The target is a diguanylate cyclase domain-containing protein from Priestia, possibly represented here by a single domain: MLLDRESPELLAILFLDLERFKSINDTHGHHHGDVLLRRVAERLRKCIPSSDFISRHGGDEFILVLHSLKTVEEIEEMTEQIVKEMSLPFYIDGDKVLTSTSVGISLFSKECQQHIIP

The starting binder is a nanobody of 125 residues: DVQLVESGGGLVQPGGSLRLSCAASGRTNSRYLMGWFRQAPGKAREFVVAIRGGRITKDAVSLEGRFTISRDNAKNTVYLQINSLRPEDTAVYYCASVERLLIARRPREDFFAYWGQGTLVTVSS

Backbone model:
Amino acid sequence: MLLDRESPELLAILFLDLERFKSINDTHGHHHGDVLLRRVAERLRKCIPSSDFISRHGGDEFILVLHSLKTVEEIEEMTEQIVKEMSLPFYIDGDKVLTSTSVGISLFSKECQQHIIP
Amino acid sequence: DVQLVESGGGLVQPGGSLRLSCAASGRTNSRYLMGWFRQAPGKAREFVVAIRGGRITKDAVSLEGRFTISRDNAKNTVYLQINSLRPEDTAVYYCASVERLLIARRPREDFFAYWGQGTLVTVSS
Repeated sequence: MLLDRESPELLAILFLDLERFKSINDTHGHHHGDVLLRRVAERLRKCIPSSDFISRHGGDEFILVLHSLKTVEEIEEMTEQIVKEMSLPFYIDGDKVLTSTSVGISLFSKECQQHIIP
Repeated sequence: DVQLVESGGGLVQPGGSLRLSCAASGRTNSRYLMGWFRQAPGKAREFVVAIRGGRITKDAVSLEGRFTISRDNAKNTVYLQINSLRPEDTAVYYCASVERLLIARRPREDFFAYWGQGTLVTVSS
């Protein structure tokens, strides 16, 4: 008799792209862009579990590696929250900066390596 | 492959209403974003509204409450209800779908892999 384990392990790679980042640099200068990227990273860190990873690639792209969530629904909900949080204002040197983000999601299902065999 | 077929366009008077339909066939997935773009004469194509599962993604065009998106998963069909039509709503309306899971407040046009042929909405007296 084979006992099923919980949900299969999921690995999600989120490709987060900041809209209008080039426009912000062009309008306010590279200092504002650099500060914005740091503020974005700080906010993203607060949105995801501490064991999951954030990496920045290029000027306006972030990659998140989520391995602690168990269902596609949880990943979708967290991503929705991330998109919502990125639309909230950033305040840089007294200036209110609004941006938005698009998040592409790649999902990988890891087969369980451990089987419980009675 | 996904195939998208729009219908429901036509000539309407200002203040009227239309319901556009987008029937999807092929390898569809209700988790994938499906939505509407429109292109008025002489203008760039612009995002209108999209839906993913039961969640709605809107742009400024839809903020006035005149555009409502819904989905019938059993028929793989997405609907765009357009109320209180104005002459500036005259455009070709395109249905579009992504080929991967995407979450965005203002999805860019280049994220969409599949497009219908468009349906013309003309608002004039």

Residues are numbered sequentially along each chain, not by an antibody scheme. All structures and binding outcomes below are predictions, not measurements.

The site combines a target strand, Thr101 to Ile105, with a helix bearing the acidic Glu73, Glu76, Glu77 and Glu80 and the more hydrophobic Val72, Thr79 and Val83. Target Asp17, Glu19 and the C-terminal tail lie nearby. In the starting complex, the binder's CDR3 runs along the strand, its Leu101 and Ile103 forming backbone hydrogen bonds with target Ile105 and Val103. Binder Arg31 in CDR1 and Arg52 and Arg55 in CDR2 form salt bridges with the helix, while Arg108 in CDR3 pairs with target Glu19. Each round mutates the baseline, the best binder so far.

In round 1, the Arg52Lys+Arg105Ser variant is probably a weaker binder than the baseline. Binder Arg52 bridges target Glu76 and Glu80, and Arg105 rests on target Val83, but the variant cannot be placed reliably. Lysine keeps the charge yet lacks the broad guanidinium group, which may be needed to span two carboxylates. Either mutation could be responsible, and neither is kept.

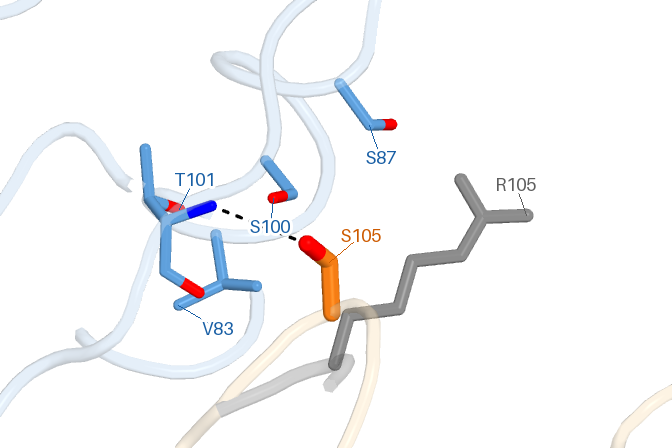
Arg105Ser near target Val83, Ser100 and Thr101, with the old side chain in gray, the new one in orange and target residues in blue. The close-ups each come from a single predicted structure, whose polar contacts are dashed; the text counts only contacts that most of the models share.

For round 2, the model indicates that Arg31Lys+Ala104Gly+Arg106Trp+Phe111Ile greatly weakens the interface. In the baseline, binder Arg31 lies against target Val72 and pairs with Glu73 and Glu76, binder Ala104 and Phe111 flank target Ser102, and binder Arg106 grazes target Glu19. The variant has no dependable pose. Poorer charge pairing and the loss of an aromatic ring are both plausible causes.

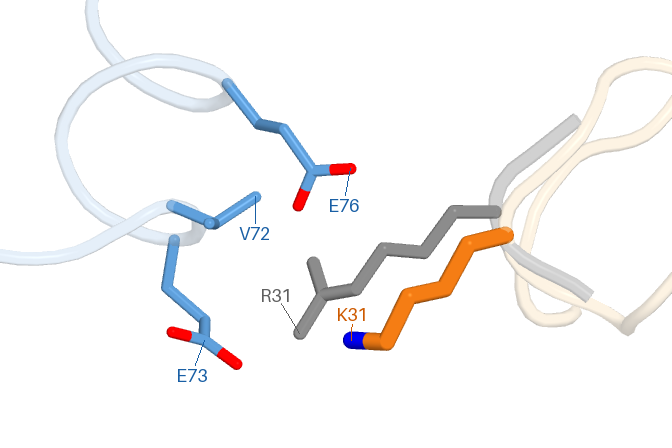
Arg31Lys, overlaid on the earlier pose, with target Val72, Glu73 and Glu76.

Round 3 evaluates Arg55Leu+Leu101Glu+Leu102Arg+Ile103Thr, and the computed verdict is a large loss. The mutations make three consecutive hydrophobic CDR3 residues polar and remove the charge that pairs with target Glu80. The new geometry is uncertain, but a glutamate at binder position 101 would sit against hydrophobic target Ile105 and close to the acidic helix, probably a poor setting on both counts.

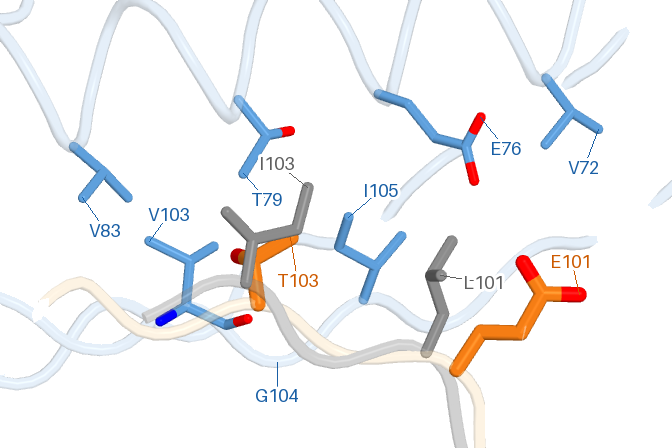
Ile103Thr and Leu101Glu, overlaid on the earlier pose, with target Glu76, Thr79, Val103 and Ile105.

In round 4, Leu101Ile+Ile103Val+Ala104Gly seems, in the prediction, to strongly disfavor complex formation. These conservative changes affect the binder segment that pairs with the target strand and covers target Ile105, Thr79 and Ser102. No credible pose emerges. Smaller side chains and a more flexible backbone may together loosen the segment, although no single mutation can be blamed.

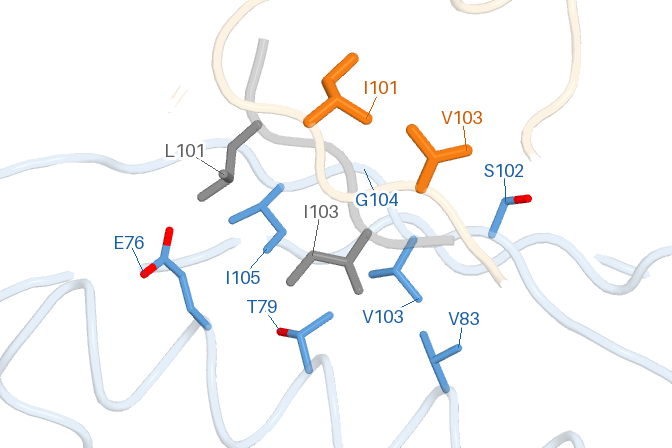
Ile103Val and Leu101Ile, overlaid on the earlier pose, with target Thr79, Val103 and Ile105.

For the Ile56Thr+Arg105Ser variant of round 5, predicted affinity rises relative to the baseline. Binder Ser105 gives up the arginine's contact with target Val83 but hydrogen bonds to the backbone of target Thr101, extending the strand pairing. Binder position 56 has no consistent contact before or after, and Arg55 moves from target Glu80 to Glu73. The longer pairing may explain the gain, which also casts suspicion on Arg52Lys in round 1. Both mutations enter the baseline.

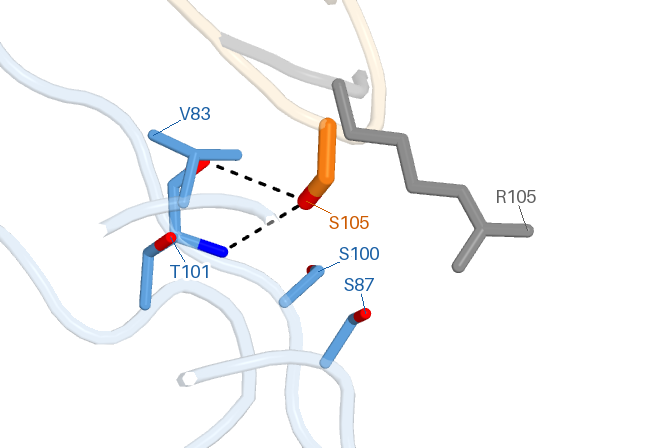
Arg105Ser with target Val83, Ser100 and Thr101.

In round 6, the Arg52His+Arg55Pro+Leu101Phe+Ala104Leu variant is probably a much weaker binder. It removes both CDR2 arginines, which engage target Glu73, Glu76 and Glu80, and enlarges the side chains facing target Ile105 and Ser102. Its placement is unresolved. Histidine is mostly neutral and proline uncharged, so neither is likely to replace the salt bridges.

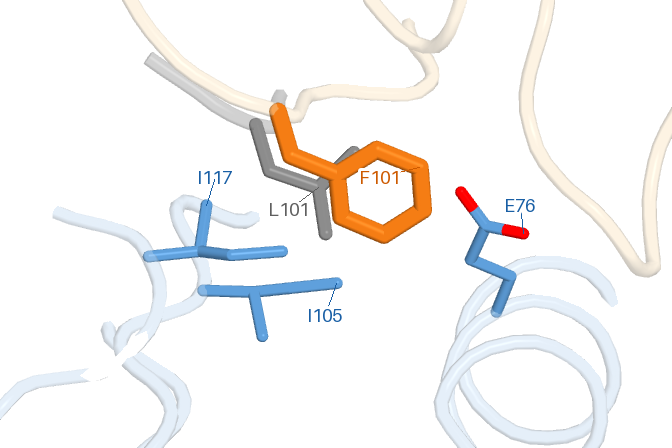
Leu101Phe, overlaid on the earlier pose, with target Glu76, Ile105 and Ile117.

For round 7, the model suggests that Arg55Asn+Arg100Thr+Ala104Ser+Phe111Thr severely weakens the interface. Binder Arg55 loses the charge that pairs with target Glu73, Arg100 is only lightly engaged to begin with, and both residues packing on target Ser102 become polar. With no trustworthy pose, one can only infer that shedding two positive charges and an aromatic ring suits this acidic site badly.

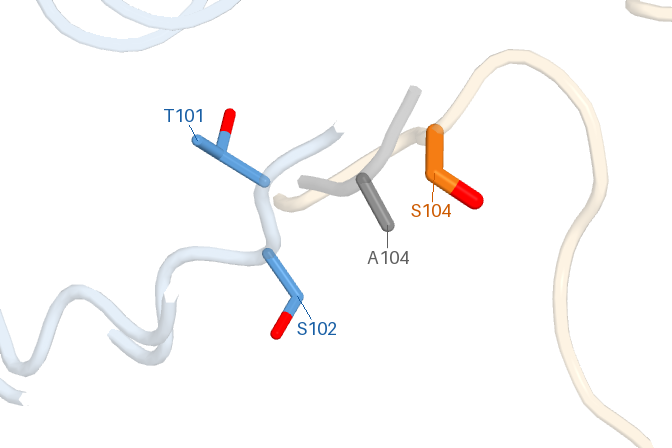
Ala104Ser, overlaid on the earlier pose, with target Thr101 and Ser102.

Round 8 examines Leu101Gly+Leu102Thr+Ile103Val+Ser105Pro, and the predicted result is a heavy loss. Glycine removes the binder side chain lying against target Glu76 and Ile105, while proline lacks both the amide hydrogen and the hydroxyl that serine can offer target Thr101. The variant finds no convincing position, perhaps because the paired segment is disturbed at both ends.

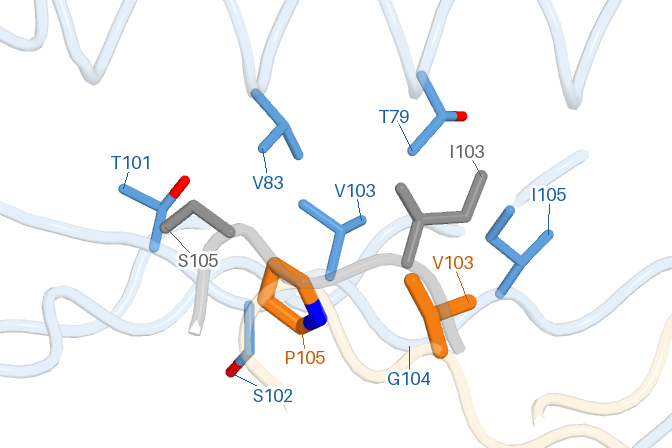
Ile103Val and Ser105Pro, overlaid on the earlier pose, with target Val83, Thr101 and Val103.

In round 9, Ile103Val+Ser105Leu appears to leave modelled complex formation essentially unaffected. Binder Val103 no longer reaches target Glu76, but keeps its backbone bond and its packing against target Thr79, Glu80 and Val83. Binder Leu105 exchanges the hydrogen bonds to target Thr101 for contact with Val83, so hydrophobic packing may offset the lost bonds. The baseline is unchanged.

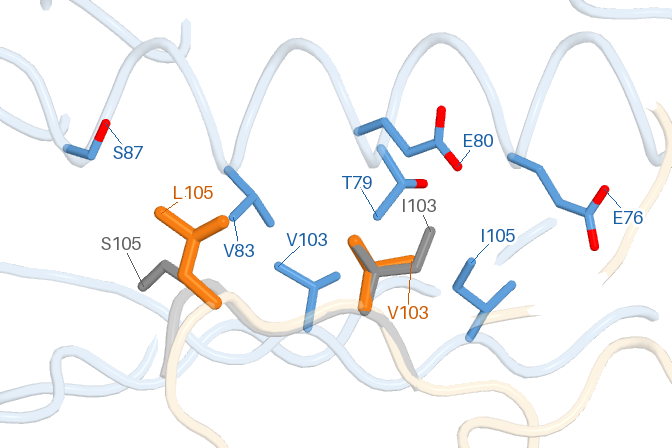
Ile103Val and Ser105Leu with target Glu76, Thr79, Glu80 and Val83.

For the Leu101Asn+Leu102Asn+Ser105Arg variant of round 10, predicted affinity falls sharply, and no reliable complex forms. Restoring binder Arg105 may forfeit the bonds to target Thr101, but the starting design accommodates that residue. The asparagines are therefore likelier causes, since they replace the leucine covering target Ile105 and its hydrophobic neighbour with small amides.

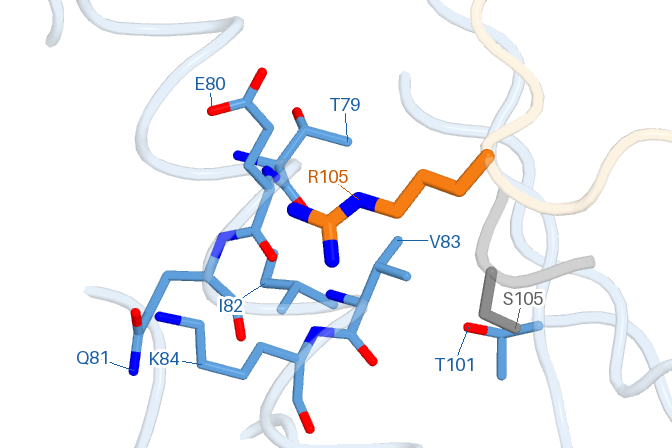
Ser105Arg, overlaid on the earlier pose, with target Glu80, Val83 and Thr101.

In round 11, the Asn29Ser+Gly54Ser+Glu99Asp+Asp110Glu variant is probably a stronger binder than the baseline. None of these positions touches the target consistently, before or after, although binder Arg55 returns from target Glu73 to Glu80. The contacts do not explain the gain, which may reflect altered loop shape. All four mutations are carried forward.

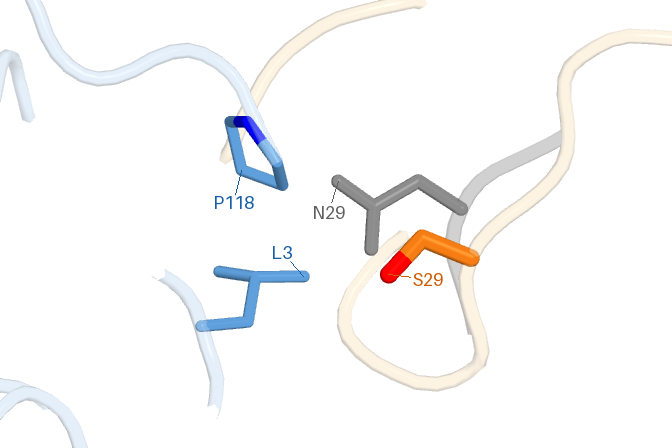
Asn29Ser with target Leu3 and Pro118.

For round 12, the model indicates that Ile103Thr+Ala104Asn markedly weakens the interface, leaving the pose undetermined. Binder Ile103 nestles among target Glu76, Thr79, Glu80 and Val83. Threonine is nearly the shape of the valine tolerated in round 9, so its hydroxyl may be the difficulty, although asparagine could equally crowd target Ser102.

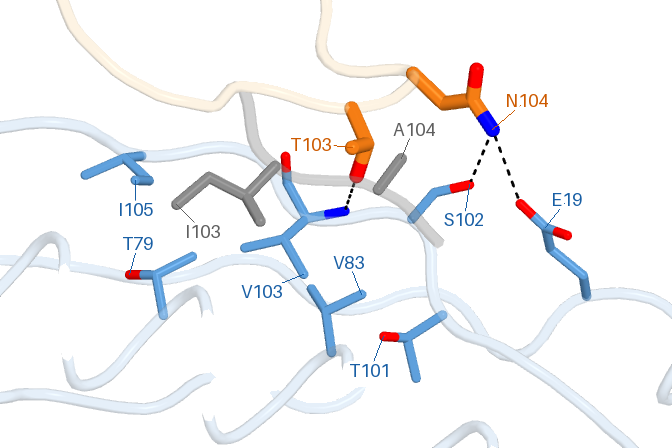
Ile103Thr and Ala104Asn with target Thr79, Val83, Ser102 and Val103.

Round 13 assesses Leu101Phe+Ile103Val+Arg108Lys+Phe111Tyr, and the computed verdict is a loss. Binder Phe101 adds contacts with target Glu76, Leu107 and Ile117, and Tyr111 hydrogen bonds to target Glu19. However, binder Lys108 touches that glutamate without the former salt bridge, Val103 withdraws from target Glu76, and Tyr32 leaves target Pro118. The added contacts apparently fail to compensate, and the variant is discarded.

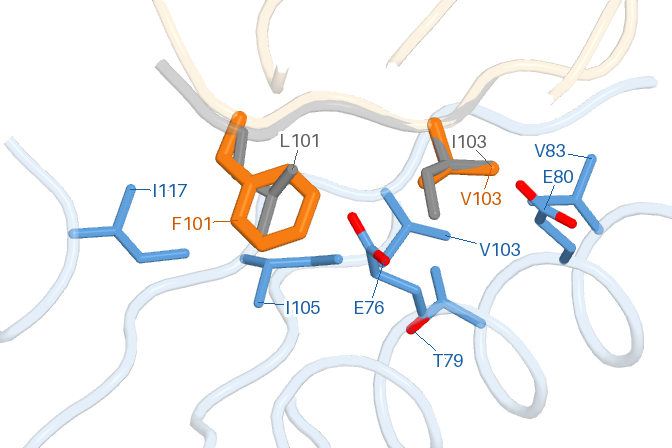
Ile103Val and Leu101Phe with target Glu76, Thr79, Ile105 and Ile117.

In round 14, Gly53Lys+Leu101Ile+Ala104Gly seems, in the prediction, to favor complex formation. Binder Ile101 preserves the backbone bond and packing with target Ile105 and also reaches Pro118. Binder Lys53 brushes target Glu76, while Gly104 only skims the strand. Binder Arg27, Ser29 and Arg31 gain contacts with the target's tail, although both CDR2 salt bridges to target Glu80 disappear. Tail packing and added positive charge may outweigh that cost. Two of these mutations also occur in round 4, so their effect appears to depend on context, here including a retained Ile103. All three join the baseline.

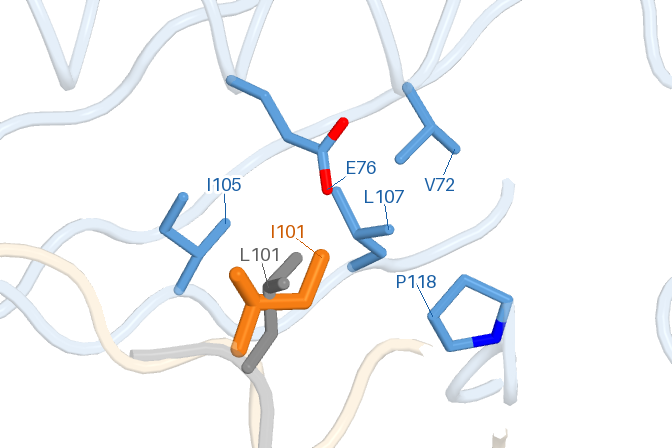
Leu101Ile with target Glu76, Ile105 and Pro118.

For the Leu102Lys+Arg106Pro variant of round 15, predicted affinity drops steeply, with no dependable pose. Binder Leu102 only grazes target Ser102, Val103 and Gly104, and Arg106 has no lasting contact, so lost contacts explain little. Either a charge within the paired segment or a proline just beyond it might distort CDR3.

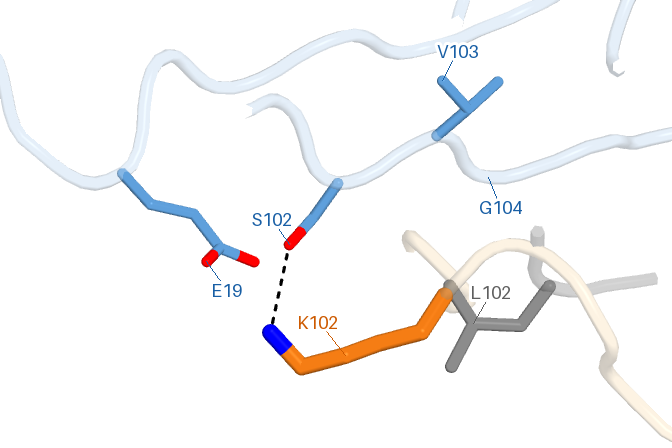
Leu102Lys with target Glu19, Ser102, Val103 and Gly104.

In round 16, the Ser30Val+Leu102Lys+Pro107Ile variant is probably a far weaker binder, and it too cannot be placed reliably. Binder Ser30 and Pro107 make no regular target contact. The recurrence of Leu102Lys suggests that the leucine supports the loop's conformation, although that mutation is never tested alone.

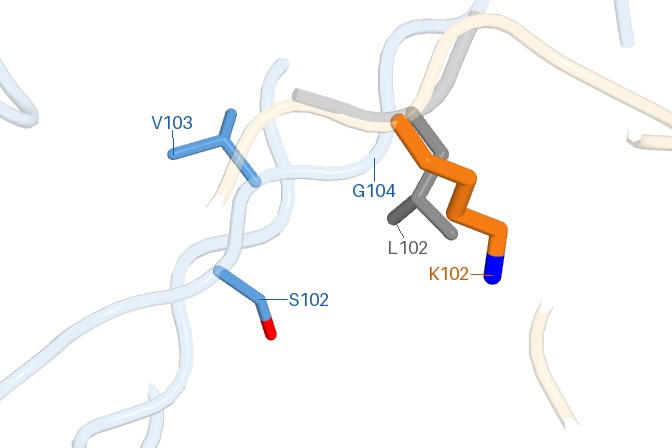
Leu102Lys with target Ser102, Val103 and Gly104.

The best design is thus the round 14 variant, combining Asn29Ser+Gly53Lys+Gly54Ser+Ile56Thr+Glu99Asp+Leu101Ile+Ala104Gly+Arg105Ser+Asp110Glu. It is predicted to bind far better than the starting design, although confidence in its interface is only moderate.

Its sequence is: DVQLVESGGGLVQPGGSLRLSCAASGRTSSRYLMGWFRQAPGKAREFVVAIRKSRTTKDAVSLEGRFTISRDNAKNTVYLQINSLRPEDTAVYYCASVDRILIGSRPREEFFAYWGQGTLVTVSS

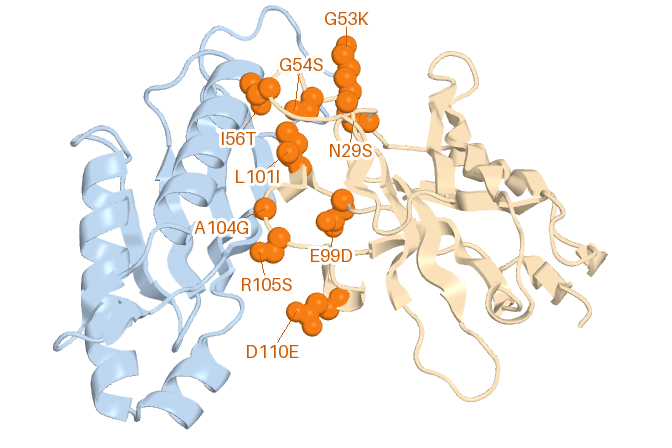
The final complex, with the target in pale blue, the binder in pale orange and side chains that differ from the start as orange spheres.

Taken together, the predictions favor a CDR3 that pairs with the target strand through binder positions 101, 103 and 105. Position 101 suits isoleucine or leucine against target Ile105, and position 103 suits isoleucine against the helix, with valine tolerated in one setting. Serine at 105 extends the hydrogen bonding to target Thr101, although leucine offers an alternative through packing. Binder position 104 is best kept small, and Phe111 retained against target Ser102.

Around this core, the predictions favor arginines at binder positions 31, 52 and 55 for the acidic helix and at 108 for target Asp17 and Glu19, together with CDR1 packing against target Ile117 and Pro118. They argue against polar or charged residues at binder positions 101 to 103, including the lightly contacting Leu102, against new prolines in or beside the paired segment, and against replacing those salt-bridging arginines, even with lysine. Because every round combines mutations, these preferences remain inferences about individual positions.